Interviewer: The target is disulfide bond formation protein DsbA from Alphaproteobacteria: MIEYSSLTCPHCRQFHTEILPKIKKNYIDTGKVKLIYRDFPFDQLGLLATVMARCAPLKRYFGFIDVLFQKQADWSRSQDPFGELSRIGKLGGLNPSDFDACLKNQELIDGLVEKRLEGQKKFDVNATPTFIIDGDHKIVGSQPYEEFEKVFSQKAK

The starting binder is a nanobody, numbered sequentially along its chain: QVQLVESGGGLVQAGGSLRLSCAASRSDIILILMGWYRQAPGKQRELVADITRRGSTNYADSVKGRFTIARDNAKNTAYLQMNSLKPEDTAVYYCNALTIDSRGEGLWGQGTQVTVSS

In silico complex, binder last:
Amino acid sequence: MIEYSSLTCPHCRQFHTEILPKIKKNYIDTGKVKLIYRDFPFDQLGLLATVMARCAPLKRYFGFIDVLFQKQADWSRSQDPFGELSRIGKLGGLNPSDFDACLKNQELIDGLVEKRLEGQKKFDVNATPTFIIDGDHKIVGSQPYEEFEKVFSQKAK
Amino acid sequence: QVQLVESGGGLVQAGGSLRLSCAASRSDIILILMGWYRQAPGKQRELVADITRRGSTNYADSVKGRFTIARDNAKNTAYLQMNSLKPEDTAVYYCNALTIDSRGEGLWGQGTQVTVSS
């Protein structure tokens, strides 16, 4: 399953906090489904948060994604969102100097927006979260767990 | 402080053409993504087109084949060529850009009115 997601999207937060744990237990941890997370930043703050998470080693990436969703209101509505993101990064082992260097990594940043446009072109992704299952089934929005289970059961053959 | 300035809007008859321009007030800032949105009265703002620094483009289905987005990275300027205009294209058109330098706030123009008469 491919997920197109934005760190500033409330429905993406809802999926990651309320629905994904059930999918993880029943389908991902059992090896029945592979989750591929695709960045889809809509705004500059979402882009900043994505850059921070992608700056970390790959093994820490999903740890950052989880914290960023859990604390979404705290950093996204702060008077100093950059300062809050830097603080979250530091707590997760990303030094402020490493974050500042990552913000100058033009190849990383351009690559993120190229991947966003790729999703828009290939799968007509125009909202988050959007899920692509086996390349041909699309779920739009934070749907109930049962909608995902219905599709996974059909594809399990 | 960076400002986006739109120009080229106006009144045109159906089937006509307009070319919108959006220039950033500074050329030393990197605009990662530039685009055009539009909003008709009583409707939500919708994406029309956007373009990356590398020239990759995306268009709303309603404008594909009629509108072309381009940009000049040296001038931090985007252009929207609008051909075969229809009355349903009537809206305020807003330029938008993404940049790291503006730290968490989007760059939006003031908007330019496009009116297509039948």
């Amino acid at each position: 399953m491919i997920e197109y997601s934005s760190l500033t999207c409330p429905h993406c937060r809802q999926f990651h906090t309320e629905i994904l744990p059930k999918i993880k237990k029943n389908y991902i941890d059992t090896g029945k489904v592979k989750l591929i997370y695709r960045d889809f930043p809509f705004d500059q703050l979402g882009l900043l948060a994505t850059v921070m998470a992608r700056c970390a080693p790959l093994k820490r990436y999903f740890g950052f994604i989880d914290v960023l969703f859990q604390k979404q209101a705290d950093w996204s509505r702060s008077q100093d969102p950059f300062g809050e993101l830097s603080r979250i990064g530091k707590l997760g082992g990303l030094n402020p100097s490493d974050f500042d260097a990552c913000l100058k990594n033009q190849e990383l940043i351009d690559g993120l927006v190229e991947k966003r446009l790729e999703g828009q072109k290939k799968f007509d992704v125009n909202a988050t979260p959007t899920f692509i299952i086996d390349g041909d089934h699309k779920i739009v929005g934070s749907q109930p767990y049962e909608e995902f289970e219905k599709v996974f059961s059909q594809k399990a053959k | 402080q960076v400002q986006l300035v739109e120009s080229g809007g106006g009144l045109v008859q159906a089937g006509g053409s307009l070319r919108l321009s959006c220039a950033a007030s500074r050329s030393d800032i990197i605009l990662i993504l530039m685009g055009w949105y539009r909003q008709a009265p009583g409707k939500q703002r919708e994406l029309v087109a956007d373009i990356t620094r590398r020239g990759s483009t995306n268009y709303a289905d309603s404008v594909k084949g009629r509108f072309t987005i381009a940009r000049d990275n040296a001038k931090n300027t985007a252009y929207l060529q609008m051909n075969s205009l229809k009355p349903e294209d009537t809206a305020v058109y807003y330029c938008n850009a993404l940049t790291i330098d503006s730290r968490g706030e989007g760059l939006w123009g003031q908007g330019t009115q496009v009116t297509v008469s039948s």

Designer: All structures and effects here come from comparing computed predictions, not from measurements.

Interviewer: The first design changes the binder's S to R at position 56, A to K at position 97 and G to T at position 106. What happens?

Designer: S56 hydrogen-bonds to target E114, the A97 backbone bonds to target Q44, and G106 grazes Q44. The modelled interaction gets far weaker, and no reliable pose emerges. Enlarging three small residues may crowd the interface. The starting design remains the reference.

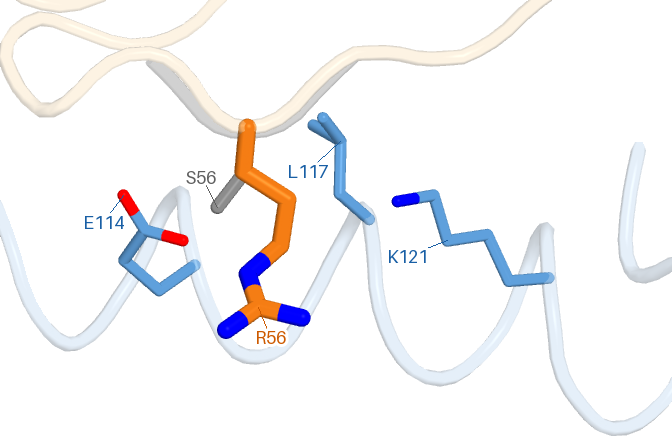
S to R at position 56 is overlaid on the reference pose near target E114, L117 and K121, with the old side chain gray, the new one orange and target residues blue. In every panel, a dashed line is a polar contact in that particular model; a bond that most other predictions lack is treated as absent in the text.

Interviewer: What about R to L at position 53, S to G at position 56 and L to F at position 98?

Designer: R53 lies against target Q106 and forms a salt bridge with D110, S56 bonds to target E114, and L98 rests on target D43 and Q44. This set is predicted to be very harmful. The binder has no dependable placement, so the lost salt bridge is only one plausible cause.

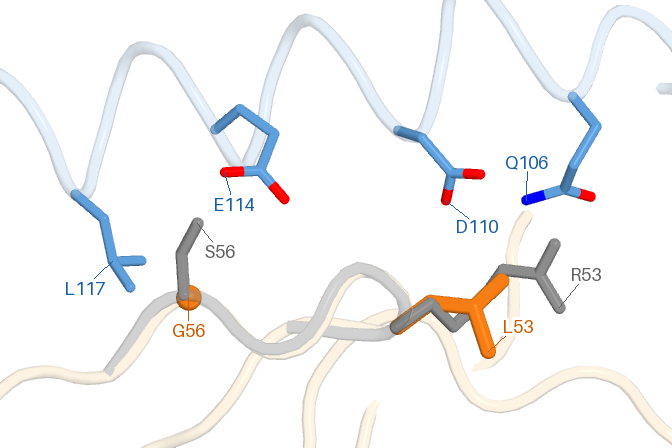
R to L at position 53 and S to G at position 56 are overlaid on the reference pose near target Q106, D110 and E114.

Interviewer: And R to W at position 54, S to V at position 56 and G to N at position 104?

Designer: R54 contacts target D110 and E114, S56 has its hydrogen bond, and G104 skims target Q44, L45 and L48. The modelled interaction becomes much weaker, leaving the pose uncertain. Hydrophobic side chains may suit that acidic stretch of helix poorly.

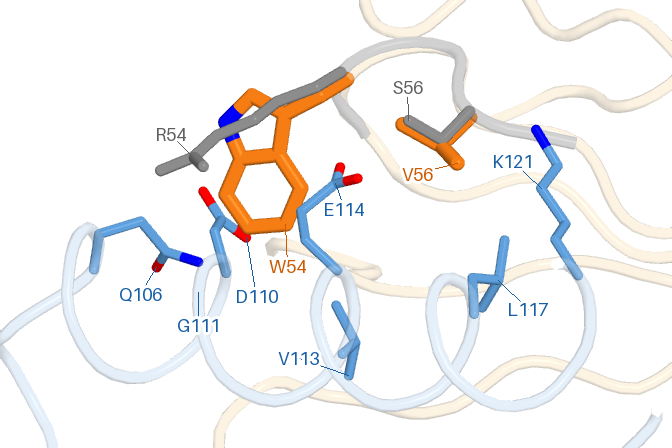
R to W at position 54 and S to V at position 56 are overlaid on the reference pose near target D110, E114 and L117.

Interviewer: What does E to K at position 105 do alone?

Designer: E105, in the binder's CDR3 loop, hydrogen-bonds through its backbone to target Q44. The mutation is predicted to be helpful, and this design becomes the reference. K105 only brushes Q44, so contacts don't explain the gain. Reversing the charge may suit a site with many acidic residues.

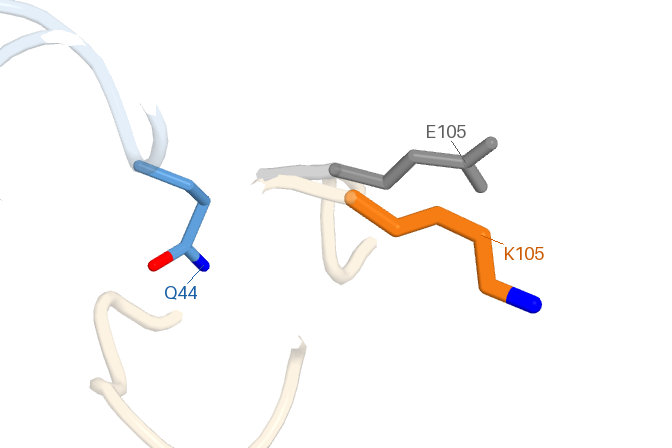
E to K at position 105 is shown beside target Q44.

Interviewer: How about I to Y at position 32, L to W at position 98 and I to T at position 100?

Designer: I32 touches target I109 and V113, L98 meets target D43 and Q44, and I100 sits among target L47, L48, L103 and I109. The modelled interaction gets stronger, so all three join K105 in the reference.

Y32 spans target Q106, I109 and D110. W98 reaches target P41, F42, D43, L47 and R116. T100 keeps contact with target L103 and I109 and hydrogen-bonds to the L103 backbone. Elsewhere, binder R53 trades packing for a hydrogen bond with Q106, binder R103 gains a salt bridge to target D80, and binder A97 loses its bond to Q44. The aromatic rings probably cover more surface while threonine adds a polar anchor, but no single mutation can take the credit.

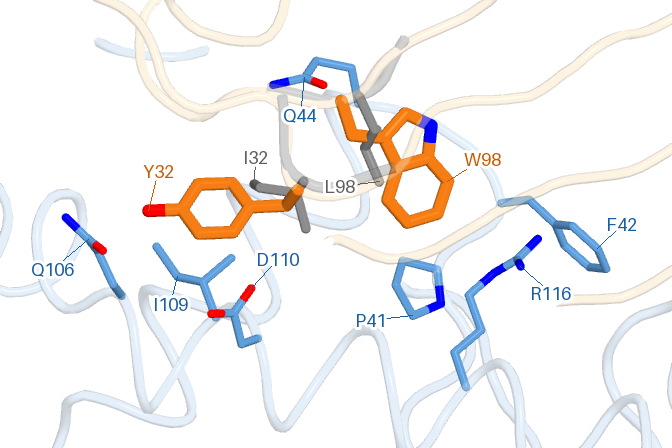
L to W at position 98 and I to Y at position 32 are shown with target P41, F42, Q106, D110 and R116.

Interviewer: What follows from L to T at position 33, W to E at position 98 and R to P at position 103?

Designer: L33 leans on target V113, W98 covers the patch around target F42, and R103 engages target D80 and F82. Together they are predicted to be very harmful. With no trustworthy pose, I can only suggest that glutamate fits that patch badly and proline constrains CDR3.

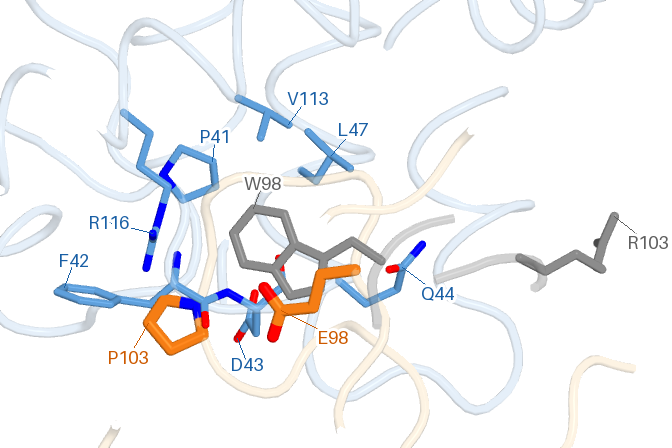
W to E at position 98 and R to P at position 103 are overlaid on the reference pose near target F42, D43 and R116.

Interviewer: Suppose we take W to G at position 98, T to R at position 99 and S to Q at position 102.

Designer: W98 makes its broad contact, while the T99 backbone and S102 both hydrogen-bond to target Q44. The result is a far weaker modelled interaction, without a credible placement. Removing the large ring is a likely contributor, though the other mutations could also disturb the loop.

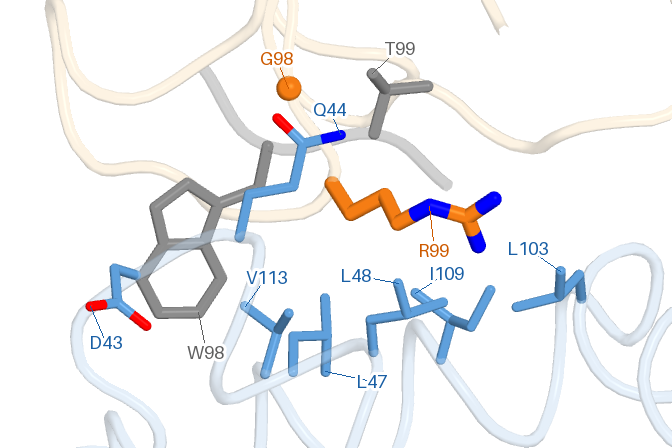
W to G at position 98 and T to R at position 99 are shown with target D43, Q44 and L47.

Interviewer: What about Y to R at position 32, S to P at position 56 and T to K at position 57?

Designer: Y32 lies across target Q106, I109 and D110, S56 bonds to target E114, and the T57 backbone bonds to target K121. The modelled interaction gets weaker. R32 bonds to Q106 and pairs with D110, K57 keeps the backbone bond, and binder R54 gains a salt bridge to E114. However, P56 hardly reaches E114, binder T52 loses its hydrogen bond there, and binder I30 and R53 lose contacts with Q106. Those losses may outweigh the new charge pairs.

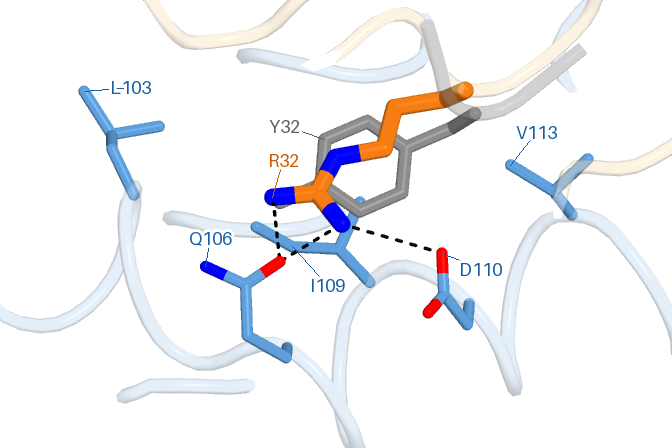
Y to R at position 32 is shown with target Q106, I109 and D110.

Interviewer: And W to E at position 98 by itself?

Designer: W98 contacts target P41, F42, D43, L47 and R116. Replacing it is predicted to be very harmful, and the binder finds no reliable pose. This mutation alone is therefore enough to account for the earlier triple containing it. Glutamate probably gives up nonpolar packing while bringing a negative charge near D43.

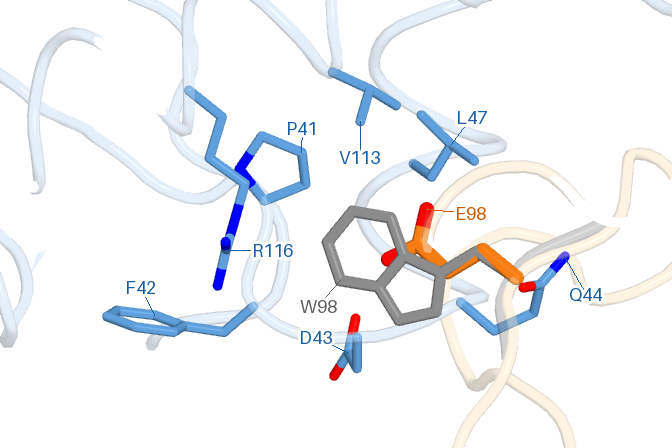
W to E at position 98 is overlaid on the reference pose near target P41, F42, D43, L47 and R116.

Interviewer: How does G to L at position 104 fare?

Designer: G104 makes only glancing contact with target Q44, L45 and L48. Leucine is predicted to be harmless but brings no clear gain, so the reference stays. Its backbone bonds to Q44, and neighbouring residues add some packing, while binder S102 loses its bond to Q44 and binder R103 leaves target D80 and F82. The changes seem to cancel.

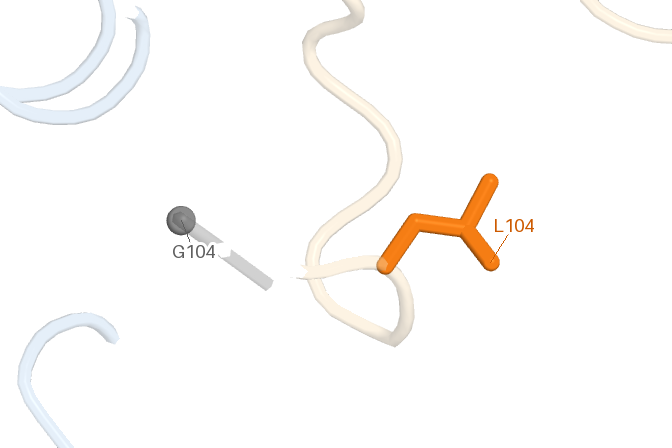
G to L at position 104 is shown with the old binder overlaid on the new pose and no target residue close enough to draw.

Interviewer: What of Y to K at position 32, T to S at position 99 and R to V at position 103?

Designer: Y32 rests on the helix around target I109, the T99 backbone bonds to target Q44, and R103 meets target D80 and F82. The modelled interaction weakens sharply. The pose is too uncertain to read, though losing both the aromatic ring and the arginine might loosen two loops at once.

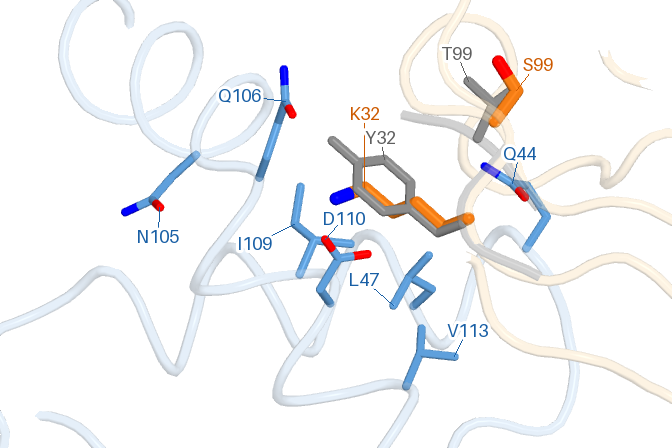
Y to K at position 32 and T to S at position 99 are overlaid on the reference pose near target Q44, Q106, I109 and D110.

Interviewer: And just Y to H at position 32?

Designer: The tyrosine touches target Q106, I109 and D110. With histidine, the modelled interaction is about unchanged, and the reference keeps Y32. H32 retains I109 and hydrogen-bonds to D110, although binder R103 loses its salt bridge. A smaller polar ring apparently does a similar job.

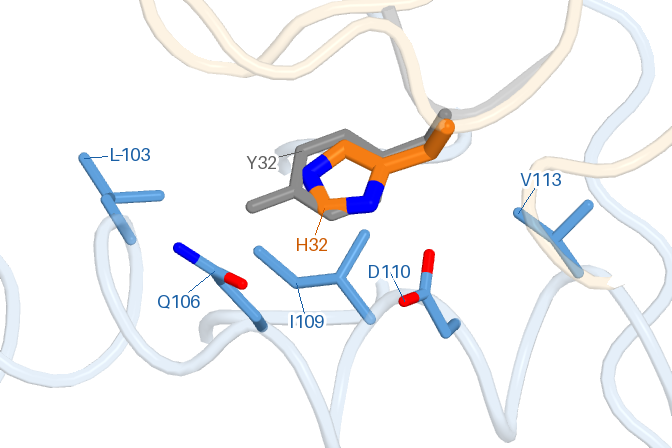
Y to H at position 32 is shown with target Q106, I109 and D110.

Interviewer: What does R to K at position 54 do?

Designer: R54 lies against target D110 and E114. The swap is predicted to be harmless, with no real advantage, so it isn't carried forward. K54 touches the same residues, suggesting that either long, positive side chain suits this acidic surface.

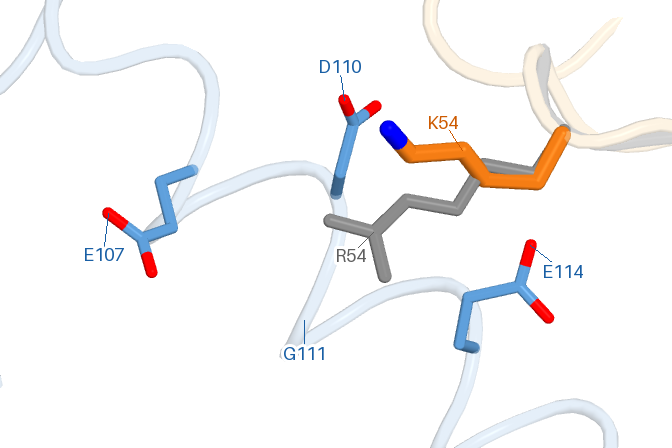
R to K at position 54 is shown with target E107, D110 and E114.

Interviewer: Consider Y to L at position 32, T to R at position 99 and R to S at position 103.

Designer: Y32 covers target Q106, I109 and D110, T99 bonds to target Q44, and R103 holds target D80 and F82. This combination is predicted to be harmful. L32 keeps only I109, R99 preserves the backbone bond, and S103 just grazes target P81. Binder G104 gains a backbone bond to target L45, but binder D50 loses its salt bridge to target R116, and binder R53 and T100 lose hydrogen bonds. The cost appears spread across the interface.

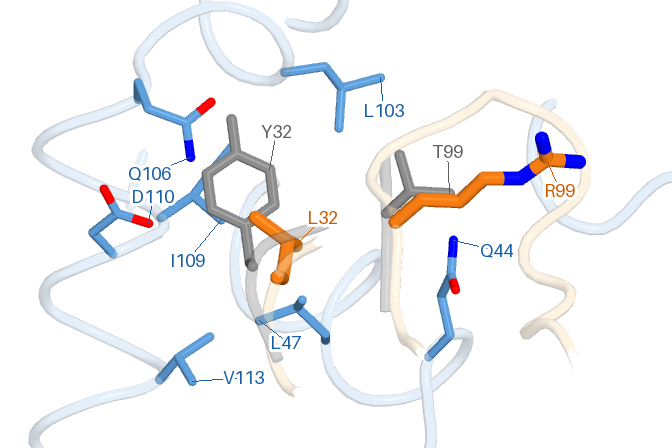
Y to L at position 32 and T to R at position 99 are shown with target Q44, Q106, I109 and D110.

Interviewer: What about Y to Q at position 32, R to A at position 53 and T to N at position 99?

Designer: Y32 and T99 have those same contacts, and R53 bonds to target Q106 and pairs with D110. The modelled interaction gets much weaker. Q32 bonds to Q106 and touches I109, and N99 keeps the backbone bond, but A53 scarcely reaches D110 and binder R103 loses its salt bridge. Withdrawing two partners from D110 is a plausible cause, though neither mutation is isolated.

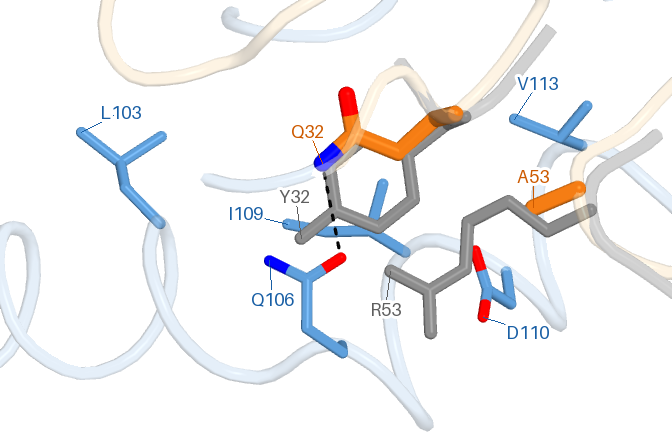
Y to Q at position 32 and R to A at position 53 are shown with target Q106, I109 and D110.

Interviewer: Which design comes out best overall?

Designer: It combines I to Y at position 32, L to W at position 98, I to T at position 100 and E to K at position 105. Its interface is confidently predicted, and its modelled interaction is far stronger than the starting design's: QVQLVESGGGLVQAGGSLRLSCAASRSDIILYLMGWYRQAPGKQRELVADITRRGSTNYADSVKGRFTIARDNAKNTAYLQMNSLKPEDTAVYYCNAWTTDSRGKGLWGQGTQVTVSS

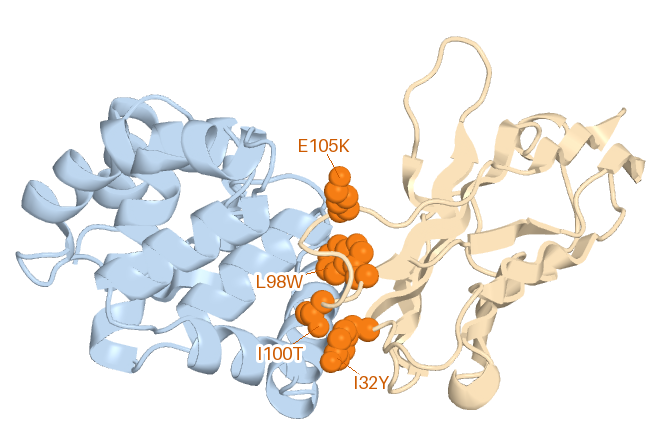
The final complex shows the target in pale blue and the binder in pale orange, with side chains that differ from the start as orange spheres.

Interviewer: So what does this target want from a binder?

Designer: The predictions favor tryptophan at binder position 98, against target P41, F42, L47 and R116, and a polar ring, tyrosine or histidine, at position 32 beside target I109 and D110. Facing target D110 and E114, they favor arginine at 53, arginine or lysine at 54, and small hydroxyl side chains at 52 and 56. Lysine is preferred to glutamate at 105. Binder D50, T100 and R103 add polar links to target R116, L103 and D80 respectively, while T99 and S102 hold target Q44.

The predictions argue most directly against glutamate at 98. Designs replacing R53, S56 or R103 also consistently have weaker modelled interactions, so those residues look worth keeping, although each changes only alongside other mutations.